# Changes to a minibinder against RlpA

The target was the probable endolytic peptidoglycan transglycosylase RlpA from the Cyanobacteriota/Melainabacteria group.

Target sequence: MLKTIGTTFSAAFLCTTLAVVSAIASPTVKDFSGNADYYANCYHGKKTASGALHDKTKFMAAHRTLPFGTKVRITHRKTKKQCVVVINDRGPFTADRVIDVSYAAAQELGIVSGSKMVDCEVIAED

Starting binder: MTKRQEILAKMQRFADLLSRKVEDPNAKRYIADFQEGLDELKADPNPSAEDLREVWFMSHQMVGRGVLGERDPVRLLKLETMDEIDAL

This is the structural model for those sequences.
């Protein structure tokens, strides 16, 4: 049975259609992958690019371009350990890394030692 | 000069050289934070090897491993400084 696009929305449903289209047109989650690393302990309490202080005990991260406040789900490629970090800083300033995270996030991901390859998913706001 | 004084001098030279290469304001902020840590080490009459190592690790946010060319003076200085700290 061939389904055709024969369901045209009536004028009465245009507002509903626009709402559905707006929800569907929400910002696309942009994934990225690469090496992660973590902040040296001495950055704890230093001001980040957002103006917030770096807190090694919280799940915070640096990214080159993502807006501050963006939440990113990070998954260790091998172990599948995960955490969610909030972007509040700029960097890393090297091509070989895609994200730098707080020490607490690095511990949760298991990247303090060993493989640092991660897959990252920007979490869309509700 | 003592070994620790030589290490501190290399750390200072590293910061100075990198300052001249870097233009991004956020990268400059990392260098300024490193300089604060270095100044604290210089004011300490007896910094430990671990104190040196902890401040030195701030360099990971300033420039990544393997980004600079193999003969770049900043890369060579970073490798030398790391080796000397590890030998303490």
């Amino acid at each position: 049975m061939l389904k055709t696009i024969g369901t045209t929305f009536s004028a009465a449903f245009l507002c509903t259609t626009l709402a559905v289209v707006s929800a569907i047109a929400s910002p696309t989650v942009k994934d990225f992958s690469g090496n992660a690393d973590y902040y040296a302990n001495c950055y704890h309490g230093k001001k980040t690019a957002s103006g917030a202080l770096h807190d090694k005990t919280k799940f915070m991260a640096a990214h080159r371009t993502l807006p501050f406040g963006t939440k990113v789900r990070i998954t260790h490629r091998k172990t599948k350990k995960q955490c969610v970090v909030v972007i509040n800083d700029r960097g890393p300033f090297t091509a070989d890394r895609v994200i730098d995270v707080s020490y607490a996030a690095a511990q949760e991901l298991g990247i303090v030692s060993g493989s640092k390859m991660v897959d990252c998913e920007v979490i869309a706001e509700d | 000069m003592t070994k620790r004084q030589e290490i501190l001098a290399k750390m200072q030279r590293f910061a100075d050289l990198l300052s001249r290469k870097v233009e991004d304001p956020n990268a400059k902020r990392y260098i300024a934070d490193f300089q604060e840590g270095l100044d604290e080490l210089k004011a300490d009459p007896n910094p430990s090897a671990e104190d040196l190592r902890e401040v030195w690790f701030m360099s990971h946010q300033m420039v990544g491993r393997g980004v600079l060319g193999e003969r770049d003076p900043v890369r060579l200085l970073k490798l030398e400084t790391m080796d000397e700290i590890d030998a303490l």

Every structure and binding outcome here was computed, and none was measured.

## D33T

Binder D33, in helix 2, lay against target Y43 and K46. As a result of D33T, predicted affinity increased, and this mutant became the incumbent, the design to beat. Threonine kept both neighbors. Binder Y30 settled against target Y39, while binder D24 left target F93 and binder R29 lost its hydrogen bond to the target K47 backbone. A neutral side chain may suit this spot, though the contacts gave no clear reason.

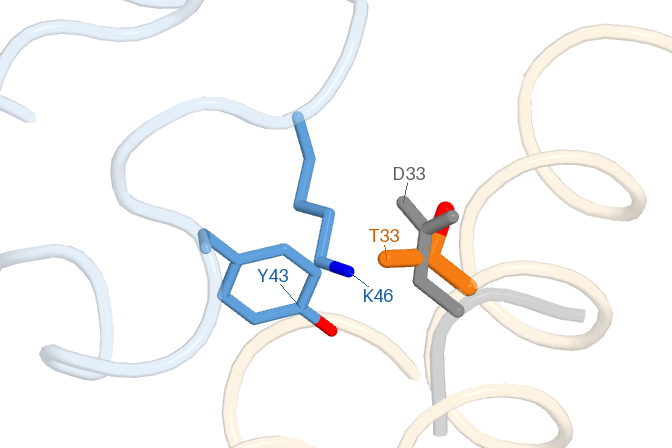
D33T beside target Y43 and K46, with the old side chain gray, the new one orange and target residues blue. In every panel, a dashed line is a polar contact in that particular model; the discussion ignores those that don't recur across predictions.

## R65F

Binder loop residue R65 hydrogen-bonded through its backbone to target T94. In simulations of the complex, the R65F mutant was predicted to bind less favorably than the incumbent. The new ring met target F93, but the T94 bond disappeared, binder A27 left F93, and binder Y30 left target Y39. The aromatic contact apparently did not repay these losses.

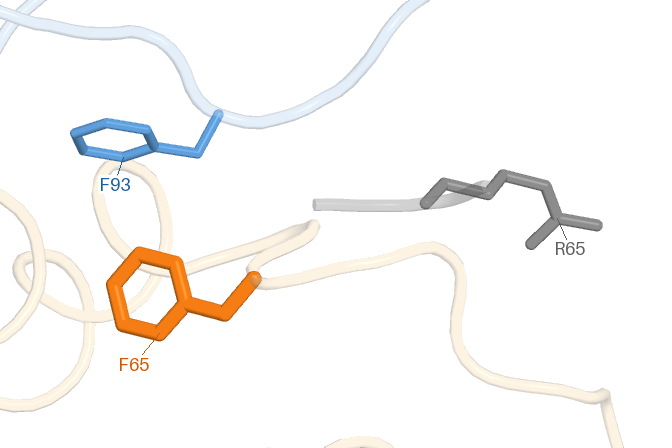
R65F near target F93, with the old binder laid onto the new pose.

## R29E+Y30W

In helix 2, binder R29 touched target A49. Binder Y30 hydrogen-bonded to target Y39, D89 and the R90 backbone, and nestled among Y39, Y43 and F93. R29E+Y30W probably impaired binding severely, according to the prediction. The mutant could not be placed reliably on the target. An acid near target D89 or the loss of the tyrosine hydroxyl could have been responsible, but the pair did not separate them.

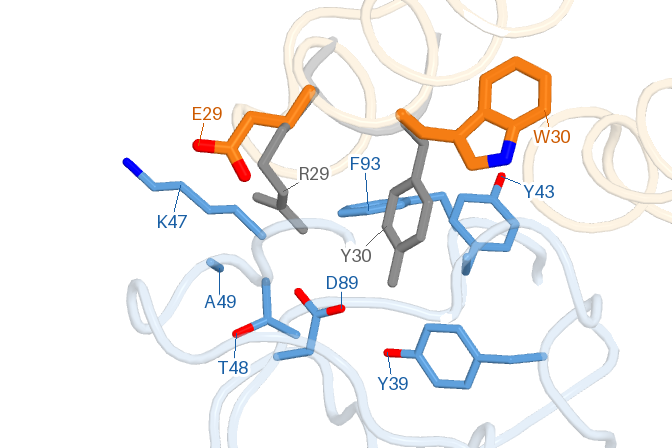
R29E+Y30W laid onto the earlier pose, with target Y39, Y43, K47, T48, A49, D89 and F93.

## A27E

Binder A27, in helix 2, rested on target F93. With A27E, the binder was predicted to hold the target about as tightly, and the incumbent stayed. Glutamate still touched F93, although binder Y30 slipped off target Y39. The position seemed to have room for a longer side chain without rewarding it.

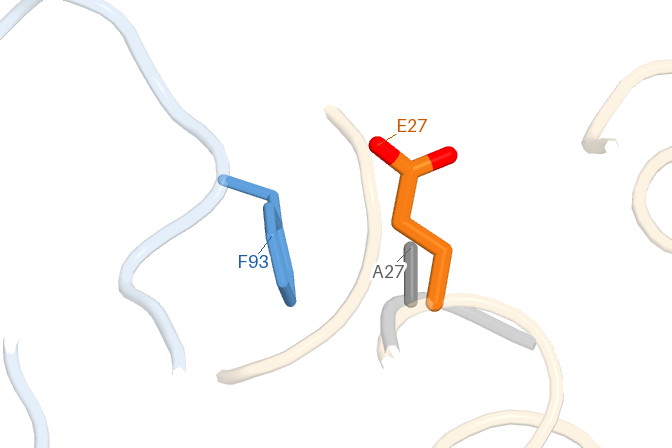
A27E beside target F93.

## M62Y

Binder M62, in the loop after helix 3, only grazed target Y43 and F93. With M62Y in place, the modelled binder fell far short of the incumbent. Tyrosine leaned on F93, and hydrogen bonds formed from binder R29 to the target K47 backbone and from binder Q61 to target D100. However, Q61 lost its bonds to the target Y38 and A40 backbone, and binder R65 released target T94. The bulky ring likely displaced its neighbors.

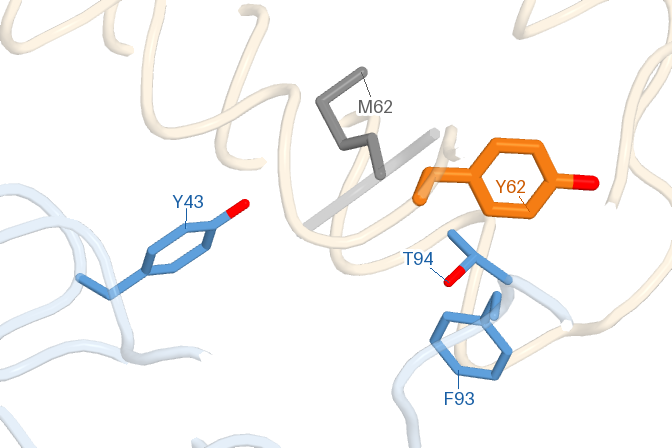
M62Y near target Y43, F93 and T94.

## Q61E

Binder Q61, in helix 3, hydrogen-bonded to the backbone of target Y38 and A40 and lay against Y39 and Y43. The Q61E mutant was predicted to be far less able to bind. No trustworthy binding arrangement emerged. Glutamate has glutamine's shape but cannot donate a side-chain hydrogen bond, and it would plausibly have brought an unwelcome charge near target D100.

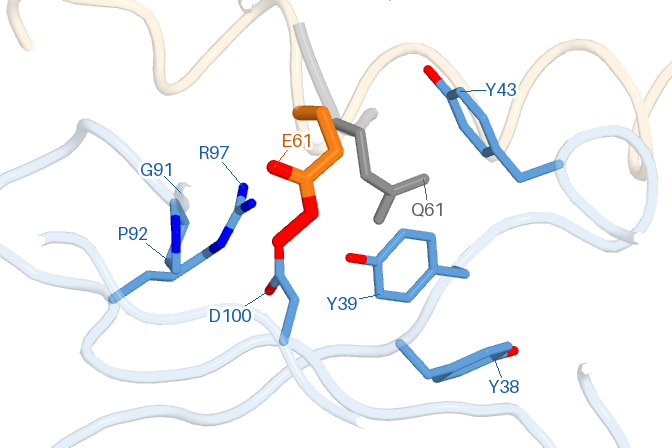
Q61E with target Y38, Y39, Y43, G91, P92, R97 and D100.

## T33N+F57H

Binder T33 touched target Y43 and K46, while binder F57, in helix 3, covered target Y38 and A40. As a result of T33N+F57H, computed affinity rose, and both changes entered the incumbent. Each new residue kept its predecessor's contacts, and N33 added a hydrogen bond to the target K47 backbone. That bond may have helped, but neither change was tested alone.

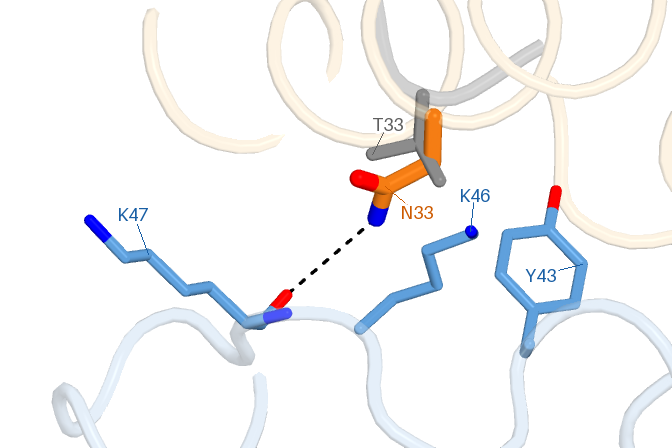
T33N beside target Y43, K46 and K47.

## N26D

Binder N26, early in helix 2, sat against target R90 and F93. In simulations, the N26D mutant was predicted to bind about as favorably as the incumbent, which was retained. Aspartate kept the same contacts and formed no salt bridge with R90, suggesting that its small, polar shape mattered more than its charge.

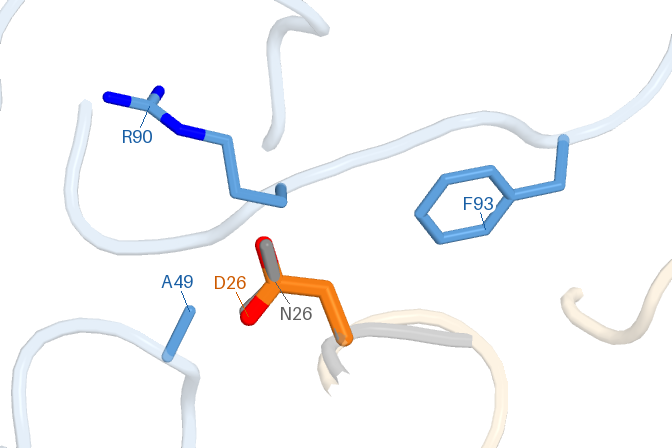
N26D near target A49, R90 and F93.

## E40L+V55M

Binder E40, in helix 2, brushed target K46, and binder V55, in helix 3, brushed target C42. E40L+V55M probably weakened binding, as modelled, and the pair was dropped. Leucine found no lasting partner, and methionine remained only marginally in touch with C42. Losing an acid near K46 may have hurt, although the cost could not be assigned to either change.

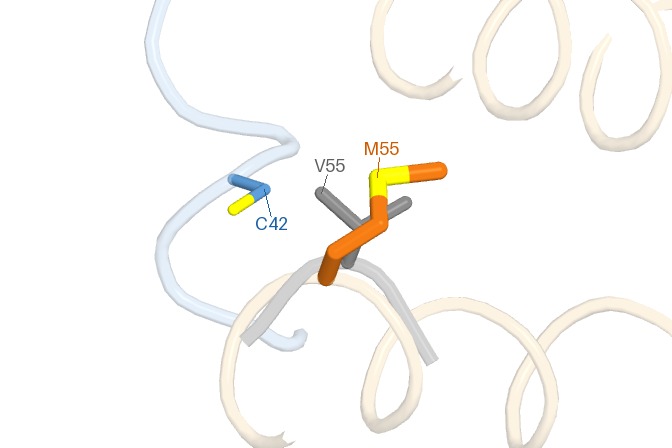
V55M near target C42.

## Y30W

Binder Y30 hydrogen-bonded to target Y39, D89 and the R90 backbone, and lay against Y43 and F93. With Y30W alone, the binder appeared in the model to bind far less tightly. Tryptophan fitted against the target aromatics and kept the R90 bond, but lost those to Y39 and D89. Binder G64 and R65 also lost their backbone bonds to target F93, T94 and A95. New contacts from binder E40, R65 and V67 to target K46, D96 and T94, respectively, did not compensate. The site seemed to need tyrosine's hydroxyl and size, and this change alone could account for the poor R29E+Y30W prediction.

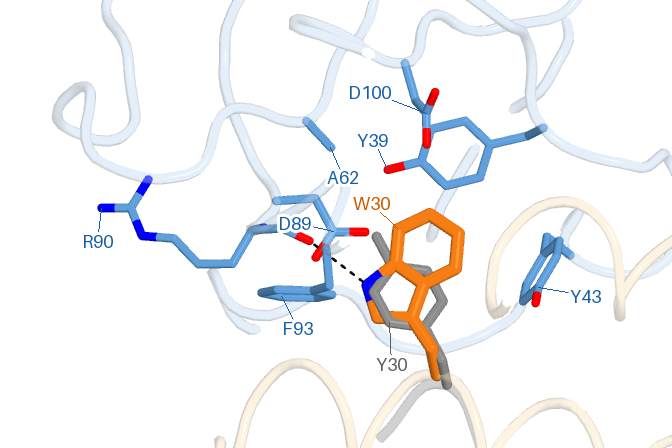
Y30W among target Y39, Y43, A62, D89, R90, F93 and D100.

## N26I

Binder N26 still bordered target R90 and F93. With N26I in place, the binder underperformed the incumbent by a wide predicted margin. Its position on the target became uncertain. Since aspartate had been tolerated, the trouble may have been isoleucine's branched, nonpolar side chain near the start of a helix, where asparagine and aspartate often fit well.

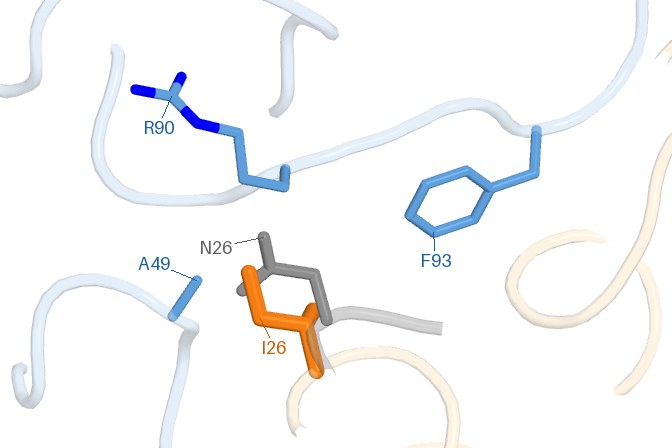
N26I near target A49, R90 and F93.

## H60R

Binder H60, in helix 3, touched and hydrogen-bonded to target D37 and R97. The H60R mutant was expected to be about as able to bind, and was not adopted. Arginine kept the bond from its backbone to R97 but traded histidine's side-chain contacts for a hydrogen bond to the target Y38 backbone. Binder Q61 gained a bond to target D100, while binder H57 left target A40. Gains and losses apparently balanced.

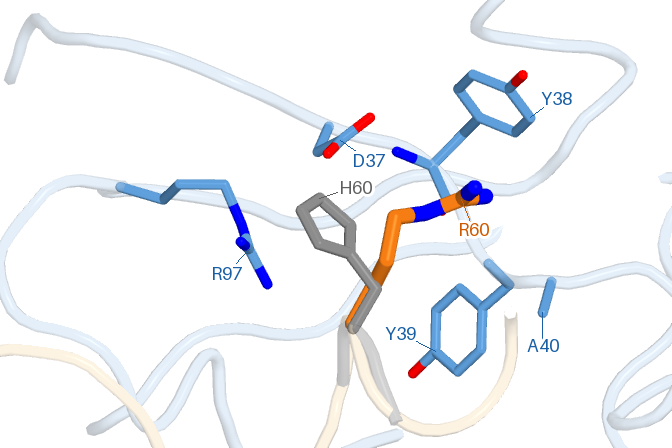
H60R with target D37, Y38, Y39, A40 and R97.

## G37P+W56F

Neither binder G37, in helix 2, nor binder W56, in helix 3, contacted the target consistently. As a result of G37P+W56F, predicted affinity increased, and this mutant became the incumbent. Proline reached target K46, and the backbone of binder Y30 gained a hydrogen bond to target Y43, while F56 stayed off the interface. Proline can bend a helix and may have adjusted the fit, but repacking around F56 could also have contributed.

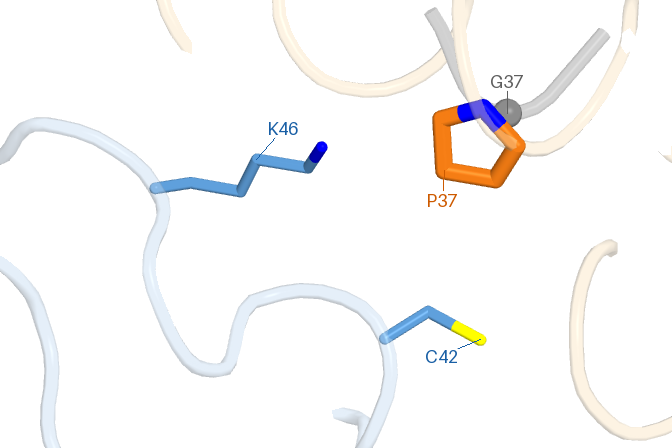
G37P near target C42 and K46.

## M58F

Binder M58, in helix 3, lay across target A40, C42 and Y43, with its backbone hydrogen-bonded to Y43. In simulations, the M58F mutant was predicted to bind far less favorably than the incumbent. Phenylalanine made no sustained target contact. Binder F34 instead met target C42 and Y43, and binder N33 bonded to Y43, while binder Y30 lost its bonds to target Y39 and Y43 and binder R29 left target T48. A rigid ring presumably could not fit where flexible methionine had.

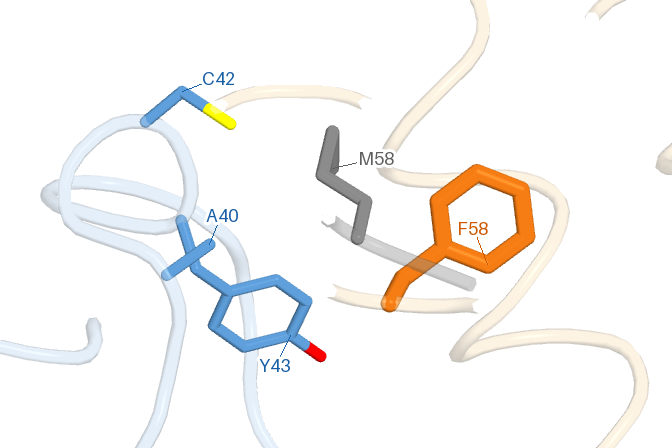
M58F near target A40, C42 and Y43.

## Y30L+V63S

Binder Y30 held its hydrogen-bond network among the target aromatics, and binder loop residue V63 rested on target F93. Y30L+V63S probably impaired binding greatly, judging by the computed complex. Leucine kept contact with target Y43 and F93 but lost the bonds to Y39, D89 and R90, and serine only skimmed F93 and T94. Binder N33, P37 and R65 also let go of target K47, K46 and A95, respectively. The result fitted a need for tyrosine, though V63S may have shared the blame.

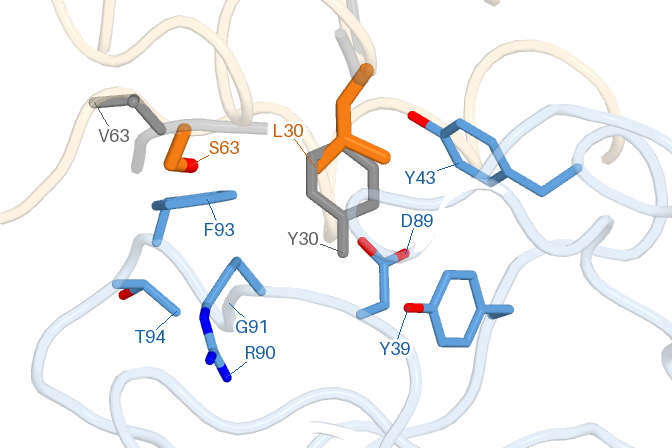
Y30L+V63S with target Y39, Y43, D89, R90, G91, F93 and T94.

## E54L

Binder E54, in helix 3, touched target C42. With E54L, the binder appeared to bind far less tightly in the prediction. No dependable complex was obtained, and the modest original contact did not explain so large an effect.

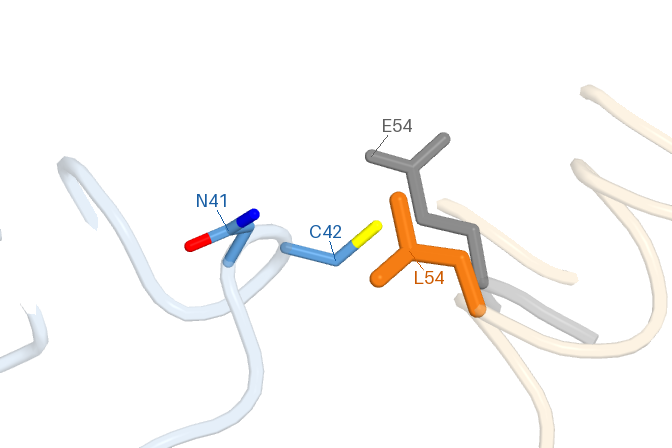
E54L laid onto the earlier pose, near target N41 and C42.

## What the target wants from a binder

The best design carried D33N+G37P+W56F+F57H relative to the start. It was predicted to bind far better than the starting binder, with a confidently modelled interface.

Final binder: MTKRQEILAKMQRFADLLSRKVEDPNAKRYIANFQEPLDELKADPNPSAEDLREVFHMSHQMVGRGVLGERDPVRLLKLETMDEIDAL

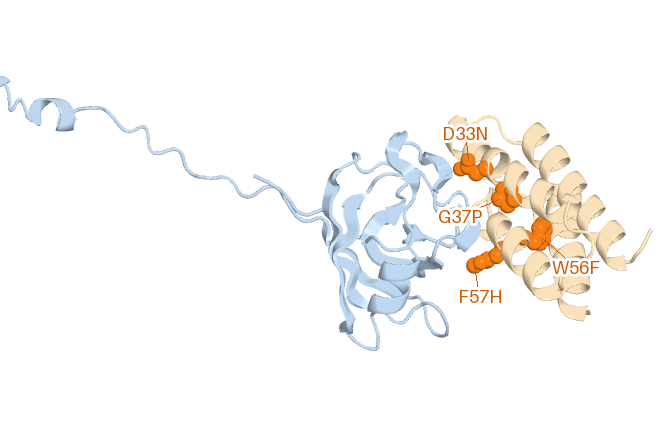
The final complex, with the target pale blue, the binder pale orange and side chains that differ from the start as orange spheres.

The predictions favored a binder that engaged target Y39, Y43 and F93 with both close packing and specific hydrogen bonds. Binder position 30 called for tyrosine, reaching target Y39 and D89. Position 61 called for glutamine against the target Y38 and A40 backbone, and position 58 for flexible methionine across target A40, C42 and Y43.

Around this core, the models preferred a neutral polar residue at binder position 33, a small polar one at 26, and the original glutamate at 54. Binder E36 paired with target K46, and the backbone of binder G64 and R65 bonded to target F93 through A95. Binder H57, P37 and F56 arrived in favorable pairs, without individual evidence. Positions 27 and 60 tolerated the alternatives tried.

The predictions argued against an acid at binder position 61, new aromatic rings at 58, 62 or 65, tryptophan at 30, and branched hydrophobic residues at 26 or 54. Extra contact with target F93 did not pay when it came at the expense of existing hydrogen bonds.